# Side-chain changes in a minibinder for a Roadblock/LAMTOR2 protein

The target is a Roadblock/LAMTOR2 domain-containing protein from unclassified Chloroflexota.

Target sequence: MALETTPVSIGITPELGSTEPWGILMEMGRLGGVATLVAFATGDASLYFSTGGGVIGGVTHENVVRAARHFVSTAQGYTDRMETVTTTPLPDPGKVRFYLLMPQGILAAKADEEALGKRRHELSPLFYAGQEVITELRLISEQRSRPN

Starting binder: MKKKYIILILDREKSSISVKVASSLEELREALRNLPFKDILNKKVIDKVIDYVEKNGLDNSVIEIARYKNGSKLEKIVFLLLLQ

Every structure and binding outcome here is a prediction, with no experimental measurement behind it.

1. Binder I17 sits in the second strand, nestled against target L25, T88, Y99 and I106, while binder E64 hydrogen-bonds to target Y48. When you put I17V and E64D into the binder, predicted affinity falls sharply. No reliable binding arrangement emerges. Each side chain loses a carbon, so either may fall short of its partners. The starting binder remains the current lead.

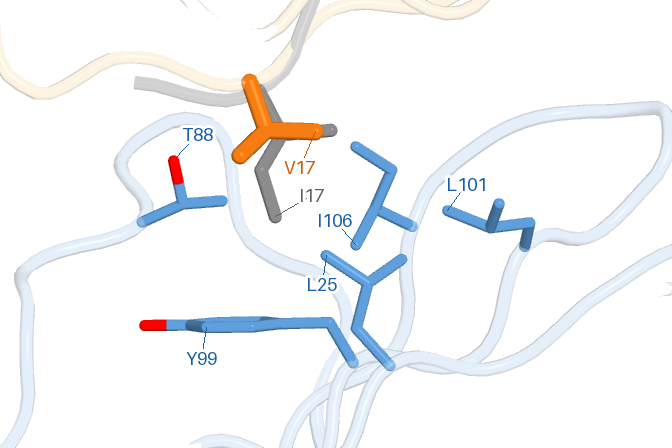
I17V overlaid on the earlier pose near target L25, T88, Y99 and I106, with the old side chain gray, the new one orange and target residues blue. The close-ups each come from a single predicted structure, whose polar contacts are dashed; only those that persist from model to model count as bonds in the text.

2. Binder I6, in the first strand, rests on target W22, and loop residue S72 grazes target T51 and G52. Here I6V and S72N are examined together. Predicted binding is enhanced. Valine keeps the W22 contact, and N72 forms a backbone-to-backbone hydrogen bond with target G52. Asparagine may favor a loop shape that allows this bond, though either change could supply the gain. This mutant becomes the current lead.

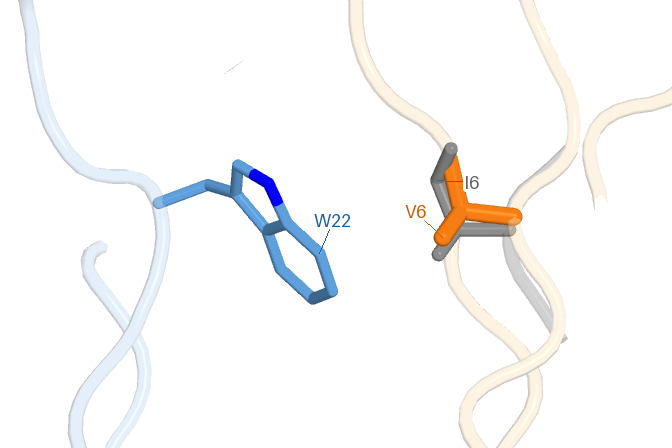
I6V beside target W22.

3. Binder V6 now lies against target W22. The short version for V6L: likely worse binding. Leucine reaches target L16 as well as W22, but the binder shifts and its V62 loses a backbone hydrogen bond to target D44. This spot may suit a compact side chain that branches close to the backbone. V6 stays.

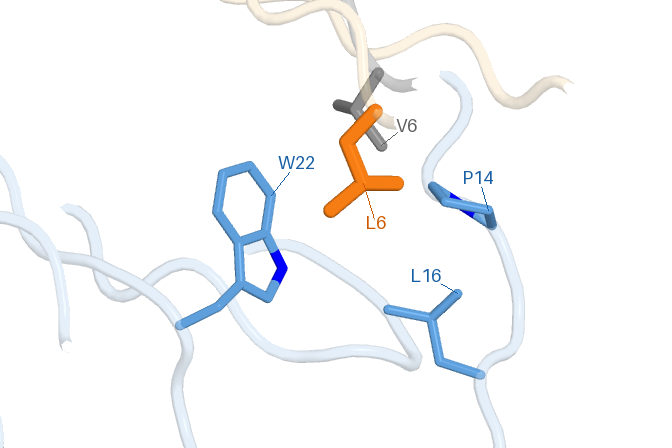
V6L with target P14, L16 and W22.

4. Binder N60, in a loop, brushes target T42 and V59, and E64, in the third strand, bonds to target Y48. When you put N60Y and E64G into the binder, modelled affinity falls. Tyrosine makes only glancing contacts and glycine holds no steady one. The binder moves, gaining contacts around target S50 to G53 but losing others at L25, T42 and Y48. Losing the glutamate's hydrogen bond may contribute. Neither change is kept.

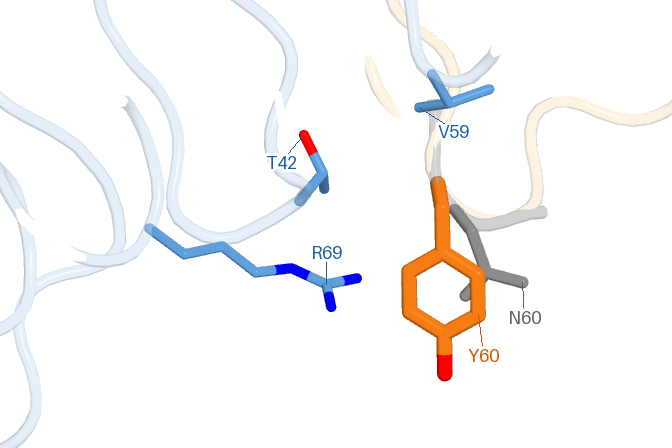
N60Y near target T42, V59 and R69, with the old binder overlaid on the new pose.

5. Binder M1 only skims target E15, much as N60 skims target T42 and V59. Here M1F and N60F are examined. Binding is predicted to be diminished. The new rings settle on target P14 and V59, respectively, while binder V62 leaves target T42 and binder L74 leaves target Y48. Extra hydrophobic contact at the edges seems to pull the binder from a better position. The current lead stands.

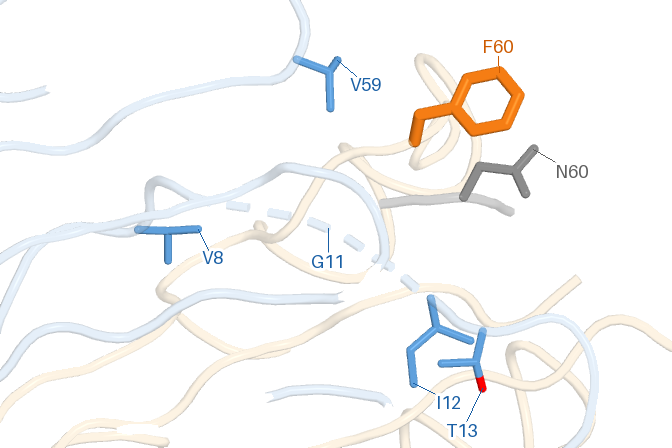
N60F with target I12, T13 and V59.

6. Binder R12, in the loop between the first two strands, forms a salt bridge with target E27 and leans on target L90. The short version for R12N: likely much worse binding. The mutant has no dependable modelled position on the target. Asparagine is short and neutral, so it probably supplies neither the charge pairing nor the reach of arginine. R12 stays.

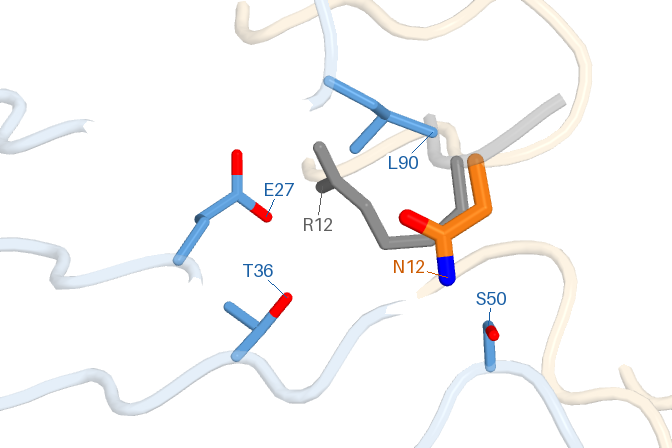
R12N overlaid on the earlier pose, with target E27, T36 and L90.

7. Binder I17 fills the patch formed by target L25, T88, Y99 and I106, whereas N60 has little contact with target T42 and V59. When you put I17V and N60I into the binder, computed affinity drops steeply. No convincing complex forms. This repeats the result of mutant 1 with a different partner change, which suggests that valine underfills the patch, although I17V is not tested alone. Both changes are dropped.

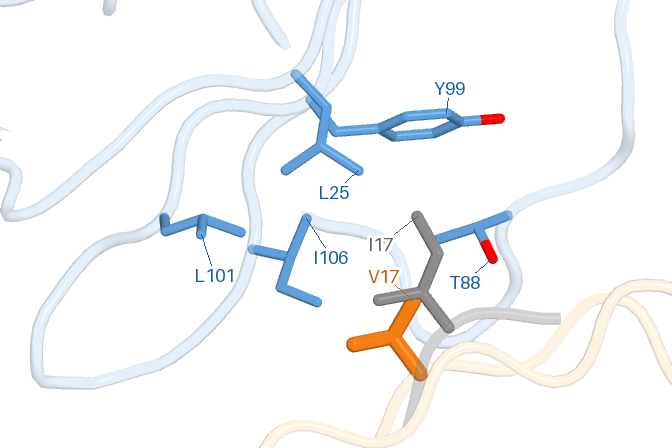
I17V among target L25, T88, Y99, L101 and I106.

8. Binder R12 pairs with target E27, and the terminal Q84 lightly touches target E15 and L16. Here R12E and Q84N are examined. Predicted binding is greatly diminished. E12 places a negative charge close to target E27, and N84 has no lasting contact. A new contact between binder V19 and target I10 does not compensate. Turning attraction into repulsion is the likeliest cause, consistent with R12N. The current lead is unchanged.

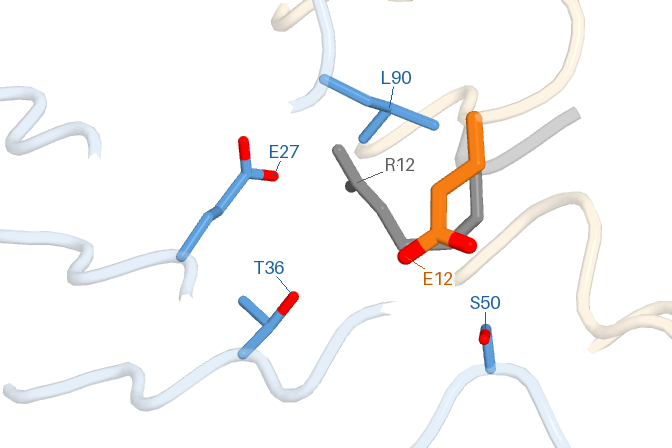
R12E with target E27, T36 and L90.

9. Binder M1 sits loosely by target E15, and L83, in the fourth strand, presses on target L16 and W22. The short version for M1S with L83I: likely worse binding. The binder shifts, serine makes no steady contact, and isoleucine only grazes W22. Leucine and isoleucine are the same size but branch differently, so shape may be what matters here. The mutant is set aside.

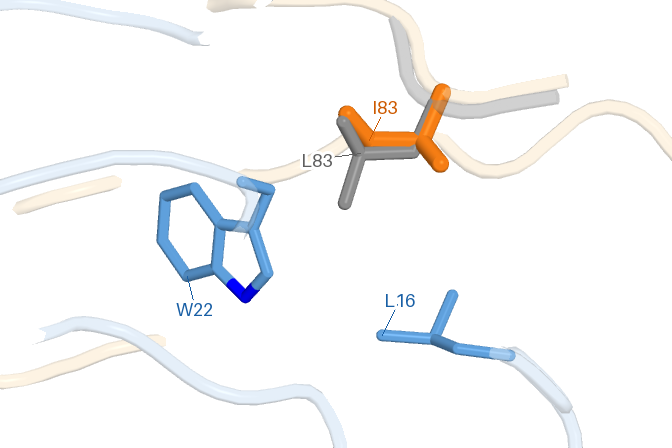
L83I near target L16 and W22, with the old binder overlaid on the new pose.

10. Binder I77, also in the fourth strand, lies against target Y48. When you put I77V into the binder, expected affinity falls. Valine still meets Y48, but the binder's position changes. The extra carbon of isoleucine may help hold the strand at a suitable distance from the ring. I77 stays.

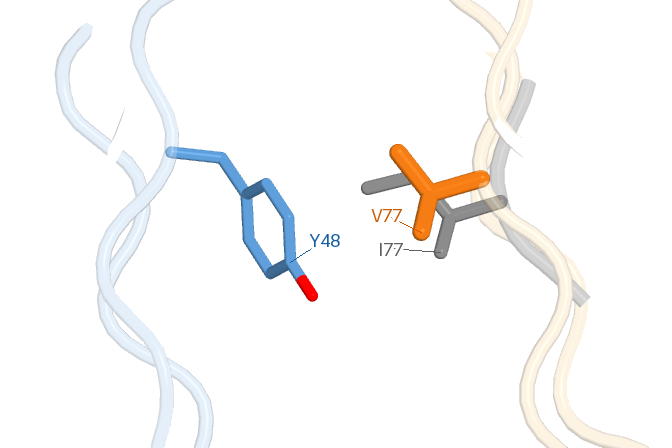
I77V beside target Y48.

11. Binder loop residue V62 nestles against target F40, T42 and D44, with a backbone hydrogen bond to D44. Binder N72 bonds to target G52 through their backbones. Here V62I and N72K are examined. Modelled binding is strongly diminished. The binder docks differently, with I62 on target G54, V55 and I56 and K72 out of steady contact. Crowding at 62 or an altered loop at 72 could be responsible. Neither change is carried forward.

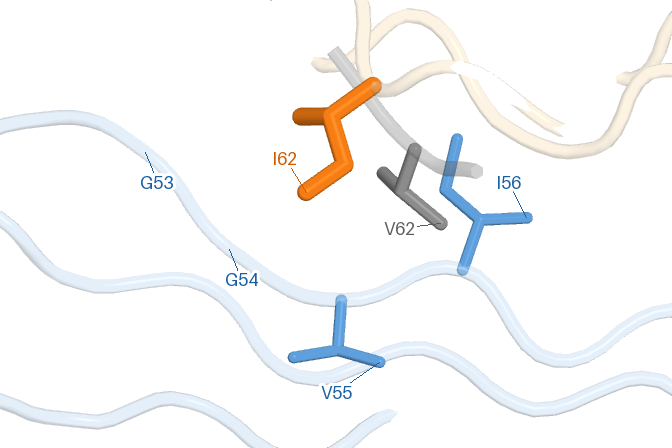
V62I with target G54, V55 and I56, the old binder overlaid on the new pose.

12. Binder R12 engages target E27 and L90, and I17 covers target L25, T88, Y99 and I106. The short version for R12E with I17A: likely far worse binding. No trustworthy placement is found. Reversing the charge and removing most of a hydrophobic side chain could each be enough, given the earlier mutants at these positions. The current lead holds.

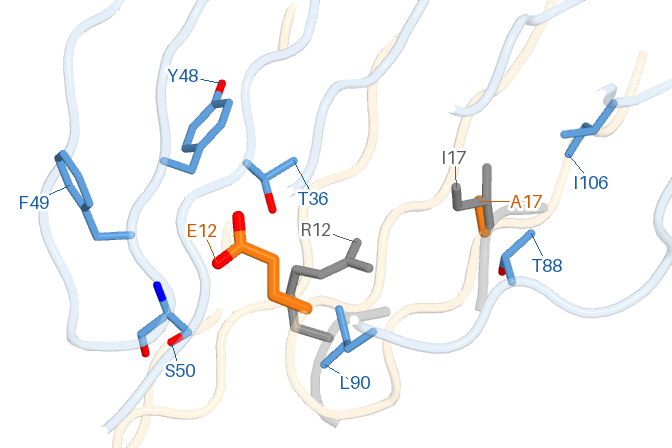
R12E and I17A overlaid on the earlier pose, with target T36, T88, L90 and I106.

13. Binder V62 fits against target F40, T42 and D44. Binder L74, in the fourth strand, touches target Y48 and bonds to the backbone of target S50. When you put V62F and L74Y into the binder, predicted affinity plunges. The complex has no well-defined arrangement. Aromatic rings may be too bulky where the backbones approach closely enough to bond, though the two effects cannot be separated. Both changes are discarded.

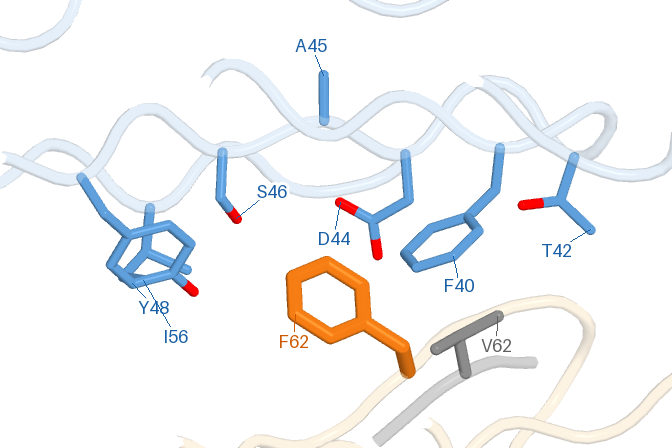
V62F with target F40, T42, D44 and Y48.

14. Binder S15, in the second strand, makes a backbone hydrogen bond to target T88 and rests on target P89 and L90. Its neighbor S16 just reaches T88. Here S15E and S16K are examined. Computed binding is enhanced. Binder E15 keeps the serine's contacts and adds a hydrogen bond to the backbone of target L90, while K16 still only brushes T88. Glutamate's longer reach is a plausible reason, but lysine may also contribute. This mutant becomes the current lead.

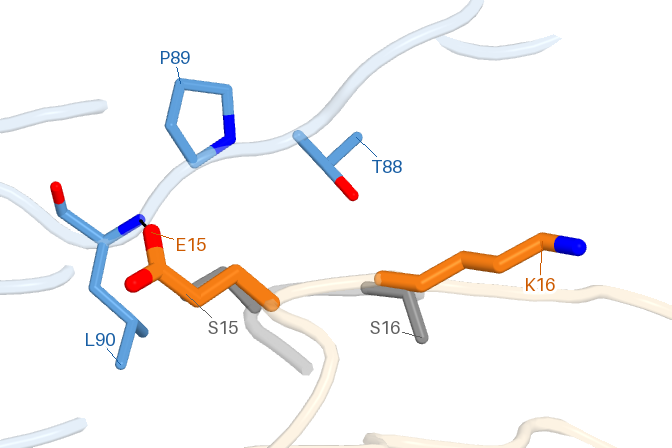
S15E and S16K beside target T88, P89 and L90.

15. Binder L10, in the first strand, meets target L25, and F79, in the fourth, lies against target F40 and Y48. The short version for L10F with F79L: likely much worse binding. No credible docking results. The pair preserves overall composition but moves the ring, perhaps crowding one site and leaving a gap at the other. L10 and F79 stay.

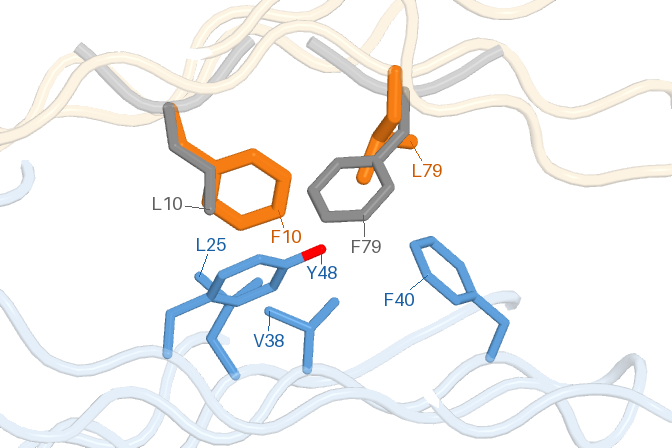
L10F and F79L overlaid on the earlier pose, with target L25, V38, F40 and Y48.

16. Binder E64 hydrogen-bonds to target Y48, and F79 contacts target F40 and Y48. When you put E64Q and F79Y into the binder, modelled affinity falls. Q64 keeps the bond and also touches target I56, while Y79 adds contact with target V38 and hydrogen bonds to S46 and Y48. However, the binder shifts and its V62 loses the backbone bond to target D44. Accommodating the new polar contacts may cost more than they return. The current lead is retained.

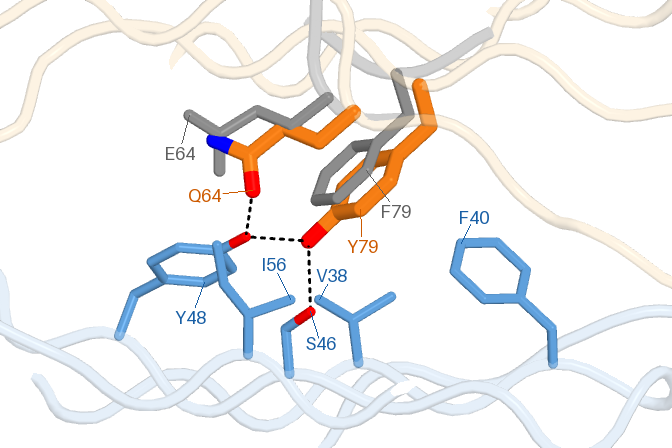
E64Q and F79Y with target V38, F40, S46, Y48 and I56.

17. Binder I63, in the third strand, has no steady contact with the target. Here I63R is examined. Binding is predicted to be enhanced. Arginine makes no steady contact either, but the binder shifts so that its N60 rests on target T42 and forms a backbone hydrogen bond there. Meanwhile binder L8 leaves target W22 and binder F79 leaves target F40. The effect appears indirect, and the contacts do not fully explain it. This mutant becomes the current lead.

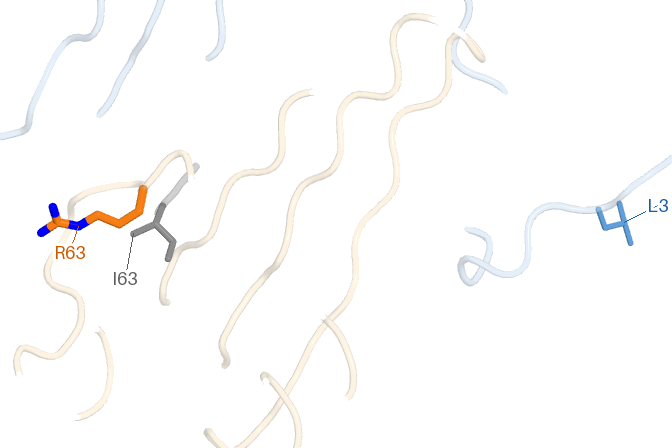
I63R with target L3.

18. Binder M1 now rests on target L16, and K20, in the second strand, grazes target T5. The short version for M1Y with K20D: likely far worse binding. Y1 and D20 only skim target E15 and T6, respectively. Binder F79 regains target F40, but binder N60 loses its hold on target T42. The lost contacts or the charge reversal may matter, though neither clearly accounts for so large a drop. The mutant is not kept.

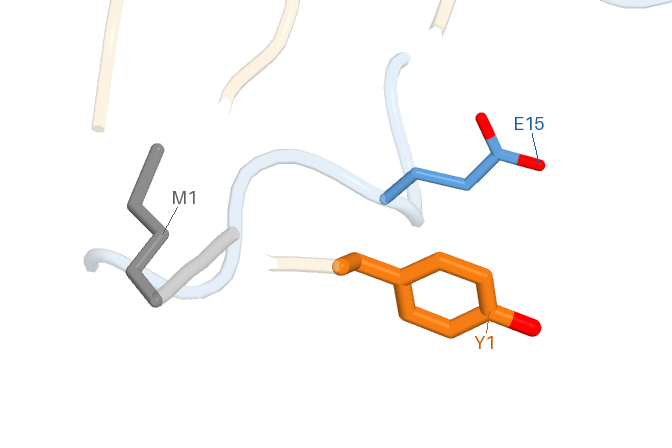
M1Y near target E15, with the old binder overlaid on the new pose.

19. Binder loop residue S61 lightly touches target D44 and V59. When you put S61A into the binder, predicted affinity falls. Alanine only grazes D44. Binder L8 and F79 recover their contacts with target W22 and F40, yet binder N60 no longer sits snugly on target T42. The serine hydroxyl may help shape this loop. S61 stays.

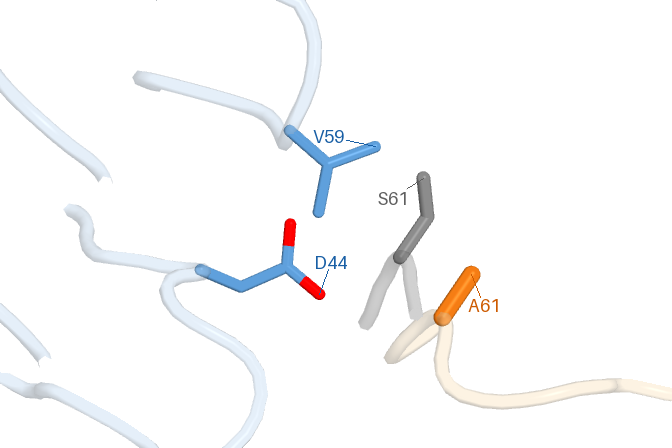
S61A beside target D44 and V59.

The best design overall is mutant 17, which carries I6V, S15E, S16K, I63R and S72N. It is predicted to bind far better than the starting binder, with a confidently modelled interface.

Final binder: MKKKYVILILDREKEKISVKVASSLEELREALRNLPFKDILNKKVIDKVIDYVEKNGLDNSVREIARYKNGNKLEKIVFLLLLQ

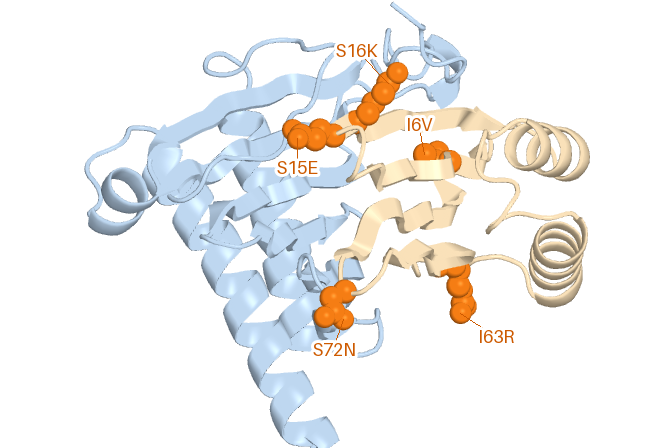
The whole final complex, with the target pale blue, the binder pale orange and side chains that differ from the start as orange spheres.

For this target, the predictions favor closely fitted hydrophobic side chains on the binder's strands. Binder V6, V19, L81 and L83 cover target W22, binder L8 meets target F40 and L101, and binder L74, I77 and F79 surround target Y48. Binder L10 touches target L25, and position 17 appears to need isoleucine's full bulk against target L25, T88, Y99 and I106.

Around this core, the predictions favor a long, positive side chain at binder position 12, facing target E27, and glutamate at 64, bonding to target Y48. Glutamate at 15, introduced with lysine at 16, reaches the backbone of target L90. A small valine at 62, with N60, S61 and R63 beside it, suits the loop that bonds to target T42 and D44.

The predictions argue against removing or reversing the charge at binder position 12, trimming I17 or I77, and enlarging V6 or V62, although the evidence at 17 and 62 comes from paired changes. Mutants with new aromatic rings at 1 or 60 also fare worse. Added contacts alone are a poor guide, since they often come with a shift that costs established ones.